# Side-chain requirements of a minibinder against a DjlA N-terminal domain-containing protein

A tryptophan on one of the target's helices lies in the middle of the binding site, with leucines and phenylalanines to one side and a cluster of charged residues to the other. The target is a co-chaperone DjlA N-terminal domain-containing protein from Hyphomicrobiales, possibly a single domain of it, and the binder is a helical miniprotein of 92 residues.

Target sequence: MLERLFSLFTESSRADGTGAGDDPKIAAAALLFHVMDADGERREEERAQLTRSLAETYGLSDEELDRVLKAGEAADREAVDLYAFTSVIKRELDEQGRLDFIRIMWDVVFADGYMHELEDNTVWRVAELIGISNRDRILLRQDVAGQRGIDITG

Starting design: SEKEERLRELARKFTEEFWREFWKVYKPLDRLVEEGESDEAFKLMDKFDEIGQRLIDELIQDPGKDPREVRKEIYEEMVKELDEFEKKRKGQ

Predicted starting complex, target first:
């Protein structure tokens, strides 16, 4: 729902970033680093999953993957809010692409076998900004958790 | 323009307040889904999304509306629906 509010600024409010802010691969990487870092702990399983997911989803060579990872991590570190990245995702990906991205976020979240509350909240915030319904976000969460045998009752 | 800058500031504040206040509205429904009452919990979430989309669309169509009042109206409508949902579950 929040993506509609920001439509008031779409045509006259391009992201301040240039190049990196217009590349959906770098925006996706930045959001994945953001969710991975949500509680202030970095987990090797989550970083490994982030790396695999970007490479597989976007068909990246080793050189391009290294560039995207470095650019995405730097962009996340410097960002003041999520809108810099979610605006690129909303603009550049169709609905299925945005659903696929939320699935990737859940894959990263569940990589260590546990769902942390701040990561769960971060996926919700991203979904609200890229126009993914609460139903679809939760169905994707259940599907990824189920594939990994993770019980998320809480 | 001053109006555009004010609207951007209110949109940022709307977003921060929305994330802070509405997570606690959705979190109880997450538990109902995981406990097997998923059909009714998902229907309520769909209704929440419809409420938000309608009122934000009204804001987009009428820029003179105050985003803080729209956020408050969204919250009040969602809480009303949640209260009715809880009454149905308990008072069957």
């Amino acid at each position: 729902m929040l993506e509609r509010l920001f439509s008031l600024f779409t045509e006259s409010s391009r992201a301040d970033g240039t190049g990196a802010g217009d590349d959906p691969k770098i925006a996706a990487a930045a959001l994945l680093f953001h969710v991975m870092d949500a509680d202030g702990e970095r987990r090797e399983e989550e970083r490994a999953q982030l790396t695999r997911s970007l490479a597989e989803t976007y068909g990246l060579s080793d050189e391009e993957l290294d560039r995207v990872l470095k650019a995405g991590e730097a962009a996340d570190r410097e960002a003041v809010d999520l809108y810099a990245f979610t605006s690129v995702i909303k603009r550049e990906l169709d609905e299925q692409g945005r659903l696929d991205f939320i699935r990737i976020m859940w894959d990263v979240v569940f990589a260590d076998g546990y769902m942390h509350e701040l990561e769960d909240n971060t996926v919700w915030r991203v979904a609200e900004l890229i126009g993914i319904s609460n139903r679809d976000r939760i169905l994707l969460r259940q599907d990824v958790a189920g594939q990994r045998g993770i019980d998320i009752t809480g | 323009s001053e109006k555009e800058e004010r609207l951007r500031e209110l949109a940022r504040k709307f977003t921060e307040e929305f994330w802070r206040e509405f997570w606690k509205v959705y979190k109880p429904l997450d538990r109902l889904v995981e406990e097997g009452e998923s059909d009714e919990a998902f229907k309520l979430m769909d209704k929440f999304d419809e409420i938000g989309q309608r009122l934000i669309d009204e804001l987009i169509q009428d820029p003179g509306k105050d985003p803080r009042e729209v956020r408050k109206e969204i919250y009040e409508e969602m809480v009303k629906e949640l209260d009715e949902f809880e009454k149905k579950r308990k008072g069957q």

All structures and outcomes described here are computed predictions, and none comes from experiment.

In the starting design, binder helix 1 runs from target Phe9, past the central Trp124, to target Arg141. Binder helix 2 lies alongside it, reaching from target Arg135 to Arg4. Mutations are always in the binder, and each mutant is built from and compared with the working design, the best sequence up to that point.

## W23N and D57E

The mutant carrying W23N and D57E scores below the starting design. Binder Trp23, in helix 1, rests against target Glu117, Asp120, Asn121 and Trp124, and hydrogen-bonds to Glu117. The smaller asparagine reaches only Trp124. In helix 2, binder Glu57 preserves the salt bridge that aspartate makes with target Arg4, so loss of the broad indole ring is the likelier cause.

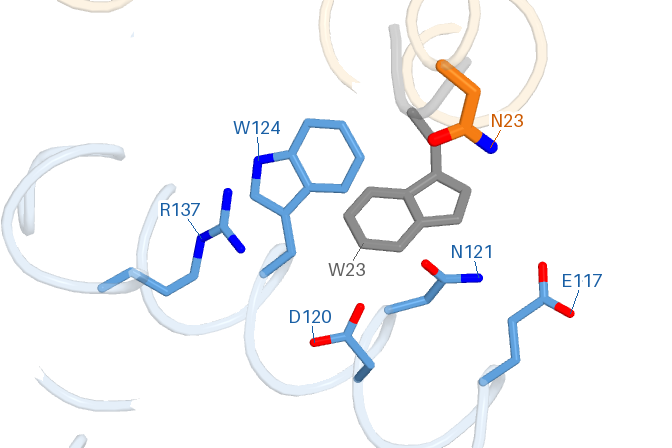
W23N beside target Glu117, Asp120, Asn121 and Trp124, with the old side chain in gray, the new one in orange and target residues in blue. Here and below, any dashes link polar atoms that lie close in one sampled model; the discussion ignores those that don't recur across predictions.

## Y26A and K43R

With Y26A and K43R, the design is expected to be a weaker binder. Binder Tyr26, in helix 1, spans target Trp124 and Asn134 and hydrogen-bonds to the latter, whereas alanine touches Trp124 alone. Binder Lys43 only grazes target Arg135, and its replacement finds no lasting partner. The cost probably comes from the space left by the tyrosine ring.

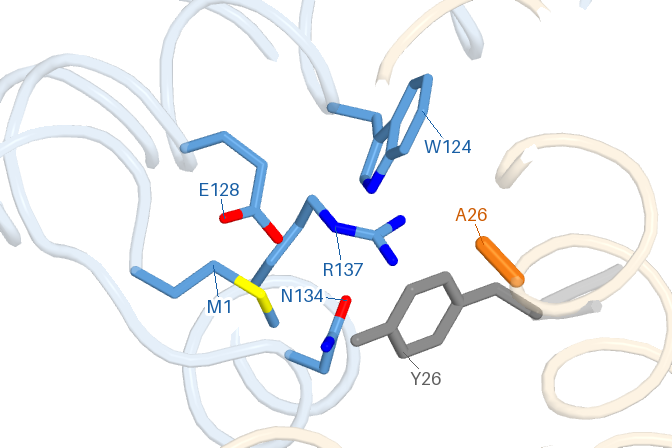
Y26A with target Trp124, Glu128 and Asn134.

## R8V and G52W

R8V and G52W together score below the working design. In helix 1, the long side chain of binder Arg8 lies against target Phe9, which valine scarcely reaches. In helix 2, the new Trp52 meets target Met1 and Leu2, but binder Phe18 loses Met1 and binder Tyr26 loses its hydrogen bond to target Asn134. The added bulk may displace existing contacts, although its effect cannot be separated from that of the valine.

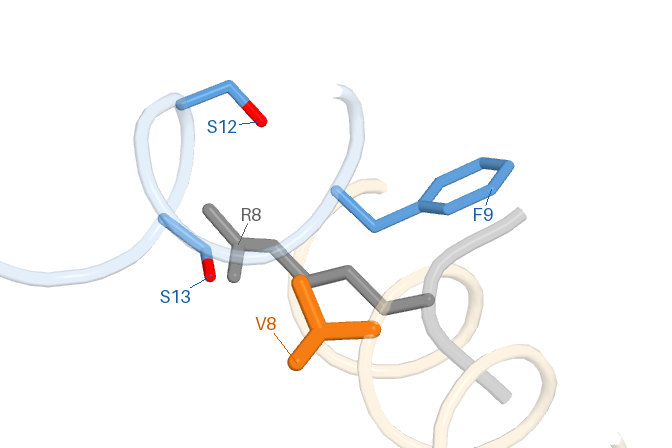
R8V near target Phe9, Ser12 and Ser13.

## A11Y and W23F

Combining A11Y with W23F gives what is expected to be a far weaker binder. Binder Phe23 still meets target Asn121 and Trp124, but it leaves Asp120 and Glu117, and it has no ring NH to donate a hydrogen bond. Earlier in helix 1, binder Ala11 fits against target Leu5 and Phe9, while the much larger tyrosine retains only Leu5. Binder Tyr26 also parts from target Trp124. Both mutations plausibly contribute.

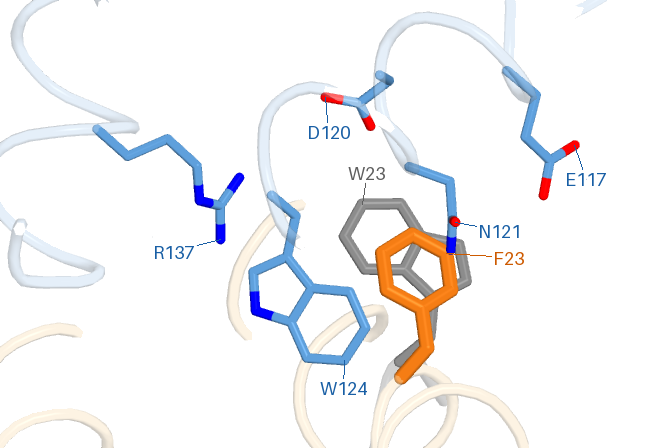
W23F among target Glu117, Asp120, Asn121 and Trp124.

## D30T and R31F

The adjacent helix 1 mutations D30T and R31F score far below the working design. Binder Asp30 forms a salt bridge with target Arg141, despite lying near the like charge of target Asp120, and binder Arg31 has no steady partner. The mutant cannot be placed reliably on the target, so its contacts are unknown. Removing charges beside such a polar patch is one possible explanation.

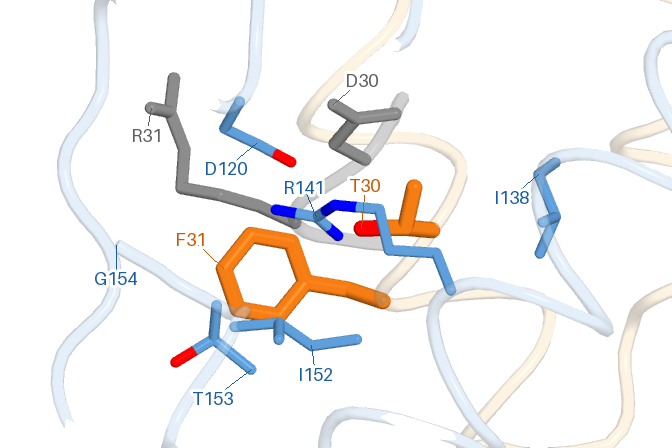
D30T and R31F with target Asp120, Ile138 and Arg141.

## K24R and F42L

The mutant carrying K24R and F42L is expected to be a stronger binder. Binder Phe42, in helix 2, lies against target Arg135, Ile138 and Leu139. Leucine keeps Arg135 and Leu139, and binder Val33 gains a backbone hydrogen bond to target Gln142. Binder position 24, in helix 1, makes no persistent contact as either lysine or arginine. A smaller hydrophobic residue at 42 may let this end of the binder settle better, though neither mutation is tested alone. Both are carried forward into the working design.

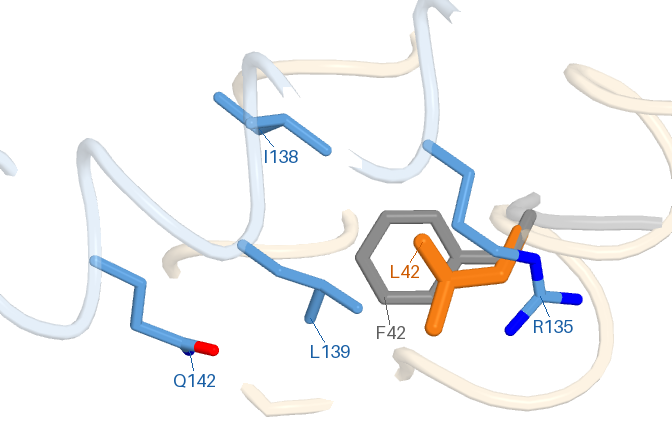
F42L facing target Arg135, Ile138, Leu139 and Gln142.

## E4H and L42K

With E4H and L42K, the mutant scores far below the new working design, and no dependable binding geometry emerges. Binder Glu4, near the start of helix 1, only brushes target Phe9, so suspicion falls mainly on position 42. Lysine there would bring a positive charge next to target Arg135 and the nonpolar Leu139, where leucine offers a neutral surface.

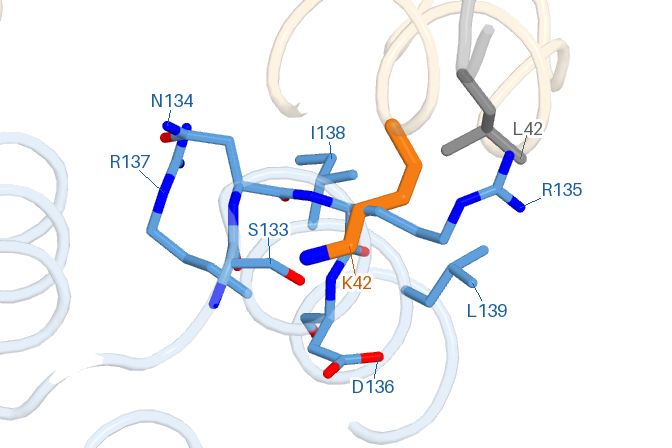
L42K laid onto the earlier design's pose, with target Arg135, Ile138 and Leu139.

## T15S and M45I

T15S with M45I is expected to be a weaker binder. In the working design, binder Thr15 in helix 1 contacts target Leu2 and Phe6. Serine, lacking the methyl group, gives up Leu2 while gaining a hydrogen bond to target Tyr83. A salt bridge from binder Arg12 to target Asp81 also disappears. In helix 2, binder Ile45 touches target Asn134 and Ile138 just as methionine does. The visible losses are thus in helix 1, although a cost from the β-branched isoleucine remains possible.

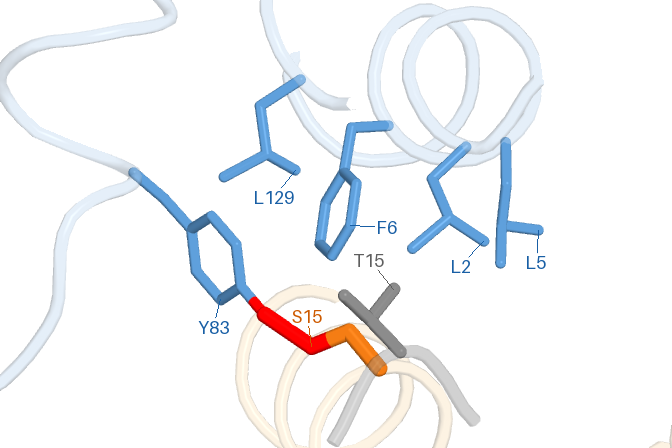
T15S beside target Leu2, Phe6 and Tyr83.

## F18L and L42Q

The pairing of F18L and L42Q scores far below the working design. Binder Phe18, in helix 1, lies against target Met1, Leu2 and Trp124. In the mutant the binder shifts, and Leu18 meets target Leu5, Phe6 and Phe9 instead. The polar binder Gln42 loses target Leu139 and hardly reaches Arg135. Hydrophobic packing changes in separate parts of the site, and either change could be responsible.

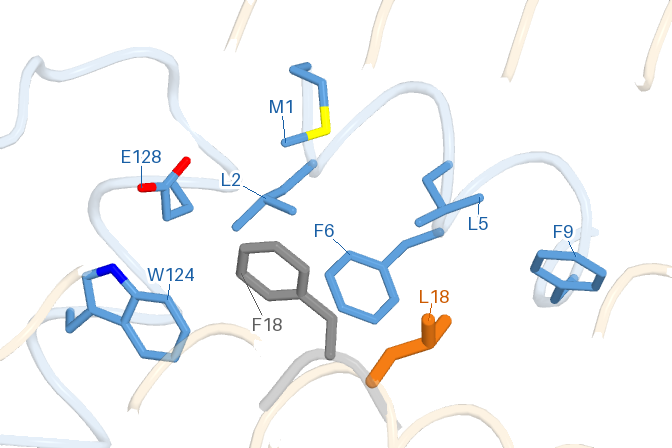
F18L with target Met1, Leu2, Leu5, Phe6, Phe9 and Trp124.

## E16M and E34Q

A weaker binder is expected from E16M and E34Q, both in helix 1. Binder Glu34 pairs with target Arg141 and rests on Ile152. Glutamine has a similar shape and keeps Ile152, but cannot form the salt bridge. Nearby, binder Asp30 loses its contacts with target Arg137 and Ile138. Binder position 16 has little or no contact before and after, which points to the missing charge at 34.

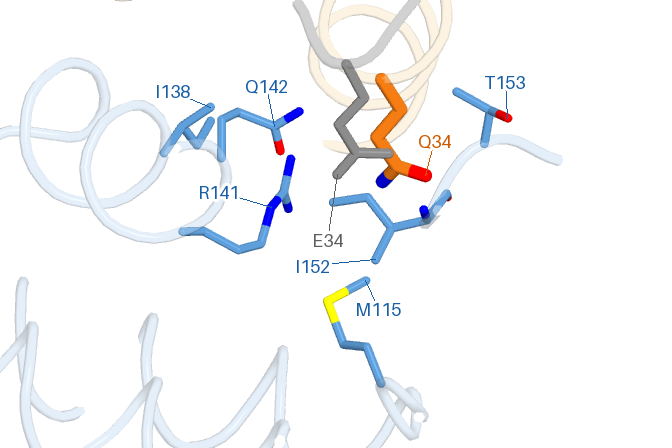
E34Q near target Arg141, Gln142 and Ile152.

## A11V and E34P

The A11V and E34P mutant scores far below the working design, and its placement on the target is too uncertain to interpret. Proline removes the carboxylate that pairs with target Arg141 and is likely to distort the end of helix 1. Valine adds a branched side chain where binder Ala11 sits against target Phe6 and Phe9. Either could upset the fit.

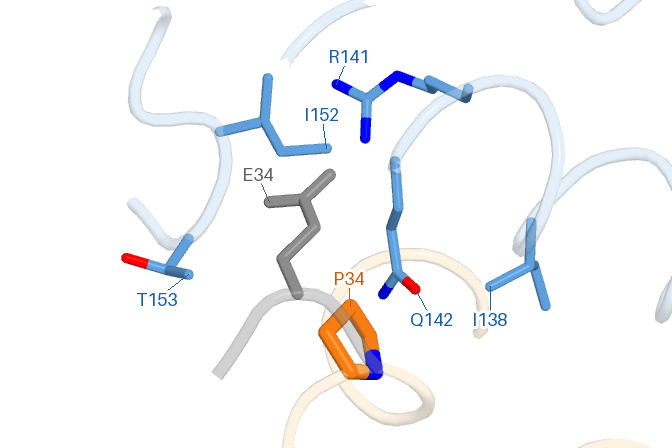
E34P with target Ile138, Arg141, Gln142 and Ile152.

## Y26L and E35L

Y26L with E35L scores about level with the working design, and neither mutation is kept. Binder Leu26 still spans target Trp124 and Asn134, though without tyrosine's hydrogen bond, while binder position 35 only skims target Thr153 in either form. Set beside the alanine mutant, this suggests that bulk at position 26 matters more than the hydroxyl group. New contacts elsewhere, such as binder Trp19 with target Glu128, may also compensate.

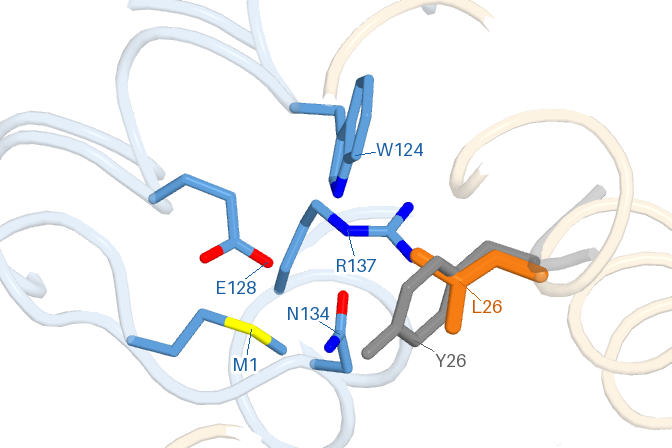
Y26L beside target Trp124, Glu128 and Asn134.

## K27R and L42M

With K27R and L42M, the design is expected to be a far weaker binder. In helix 1, binder Arg27 keeps lysine's salt bridge to target Glu117 and also pairs with Asp120, but approaches the positive charge of target Arg141. Binder Met42 retains leucine's partners and reaches target Ile138, as phenylalanine does in the starting design. Among the losses are the backbone hydrogen bond from binder Val33 to target Gln142 and the contact of binder Glu34 with target Ile152. Repulsion and poorer seating may contribute, but the contacts do not explain so large a drop.

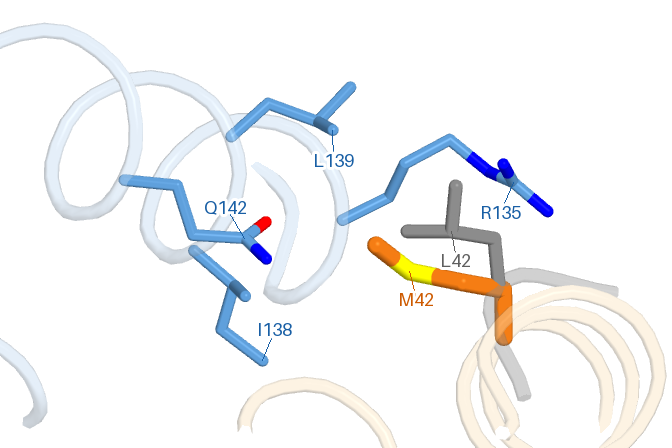
L42M facing target Arg135, Ile138 and Leu139.

## F14Y and Q53E

The mutant carrying F14Y and Q53E scores above the working design. Binder Gln53, in helix 2, only grazes target Met1 and Arg4, whereas glutamate lies against both and forms a salt bridge with Arg4. The binder also shifts on the target. Its Phe14 contacts target Leu2 and Leu5, but Tyr14 meets Phe9 instead. Binder Arg8 and Arg12 now rest on target Val80, and binder Thr15 leaves target Leu2 and gains Asp81. The salt bridge from binder Arg12 to target Asp81 is lost, so it appears dispensable. The new charge pair and the repositioned helix 1 are both plausible sources of the gain, and both mutations are carried forward.

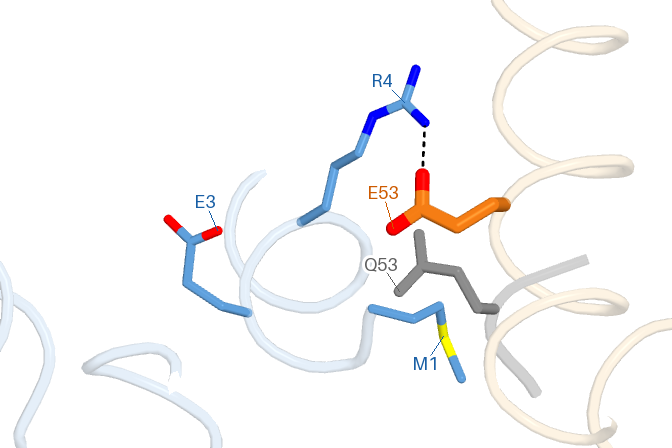
Q53E with target Met1, Glu3 and Arg4.

## R12M and F22S

R12M with F22S, both in helix 1, is expected to be a weaker binder than the updated working design. Binder Arg12 hydrogen-bonds to the backbone of target Ala79 and lies on Val80, while methionine makes no lasting contact. Binder Phe22 covers target Leu2 and Leu5, but the small, polar serine touches only Trp124. Binder residues 8, 14 and 15 also lose their newly acquired contacts, suggesting that one or both of the replaced side chains support the shifted arrangement.

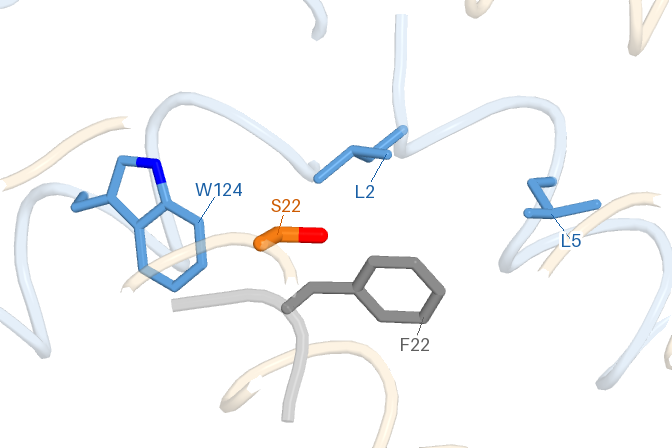
F22S near target Leu2, Leu5 and Trp124.

## F14Y, K24R, F42L and Q53E in combination

The best design overall carries F14Y, K24R, F42L and Q53E. It scores far above the starting design, and its interface is predicted with confidence.

Final design: SEKEERLRELARKYTEEFWREFWRVYKPLDRLVEEGESDEALKLMDKFDEIGERLIDELIQDPGKDPREVRKEIYEEMVKELDEFEKKRKGQ

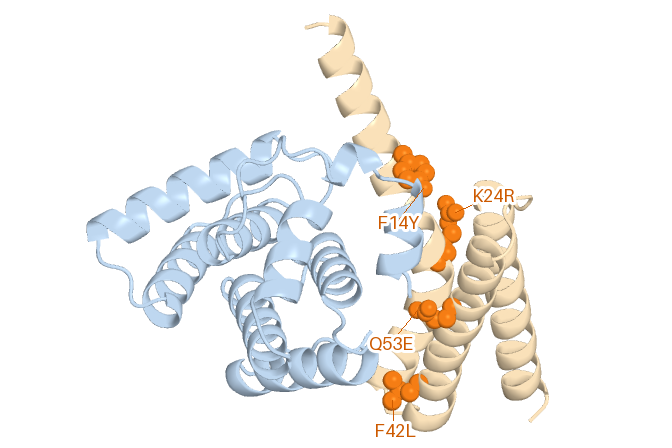
The whole final complex, with the target in pale blue, the binder in pale orange and the side chains of F14Y, K24R, F42L and Q53E as orange spheres.

Because the mutations come in pairs, the preferences of single positions remain inferences. At the centre of the site, the predictions favor an aromatic face on binder helix 1. Binder Phe18 and Phe22 cover target Leu2 and Leu5, and binder Trp19, which is never varied, reaches from target Leu2 and Phe6 to Trp124. Binder Trp23 combines a broad ring against target Trp124 with a hydrogen bond to Glu117. Binder position 26 appears to need bulk, which either tyrosine or leucine supplies.

Around this core, the predictions favor acidic residues opposite the target's arginines: binder Asp30 and Glu34 at target Arg141, and binder Glu53 and Asp57 at target Arg4. They also favor binder Lys27 opposite target Glu117, binder Arg12 on the target's Ala79–Val80 loop, binder Tyr14 beside target Phe9, and a compact, neutral leucine at binder position 42 against target Arg135. The binder changes to avoid, on this evidence, are smaller replacements for the aromatics at 18, 22 and 23, alanine at 26, larger replacements for Ala11, loss of the negative charge at 30 or 34, proline in helix 1, and a charged, polar or longer side chain at 42.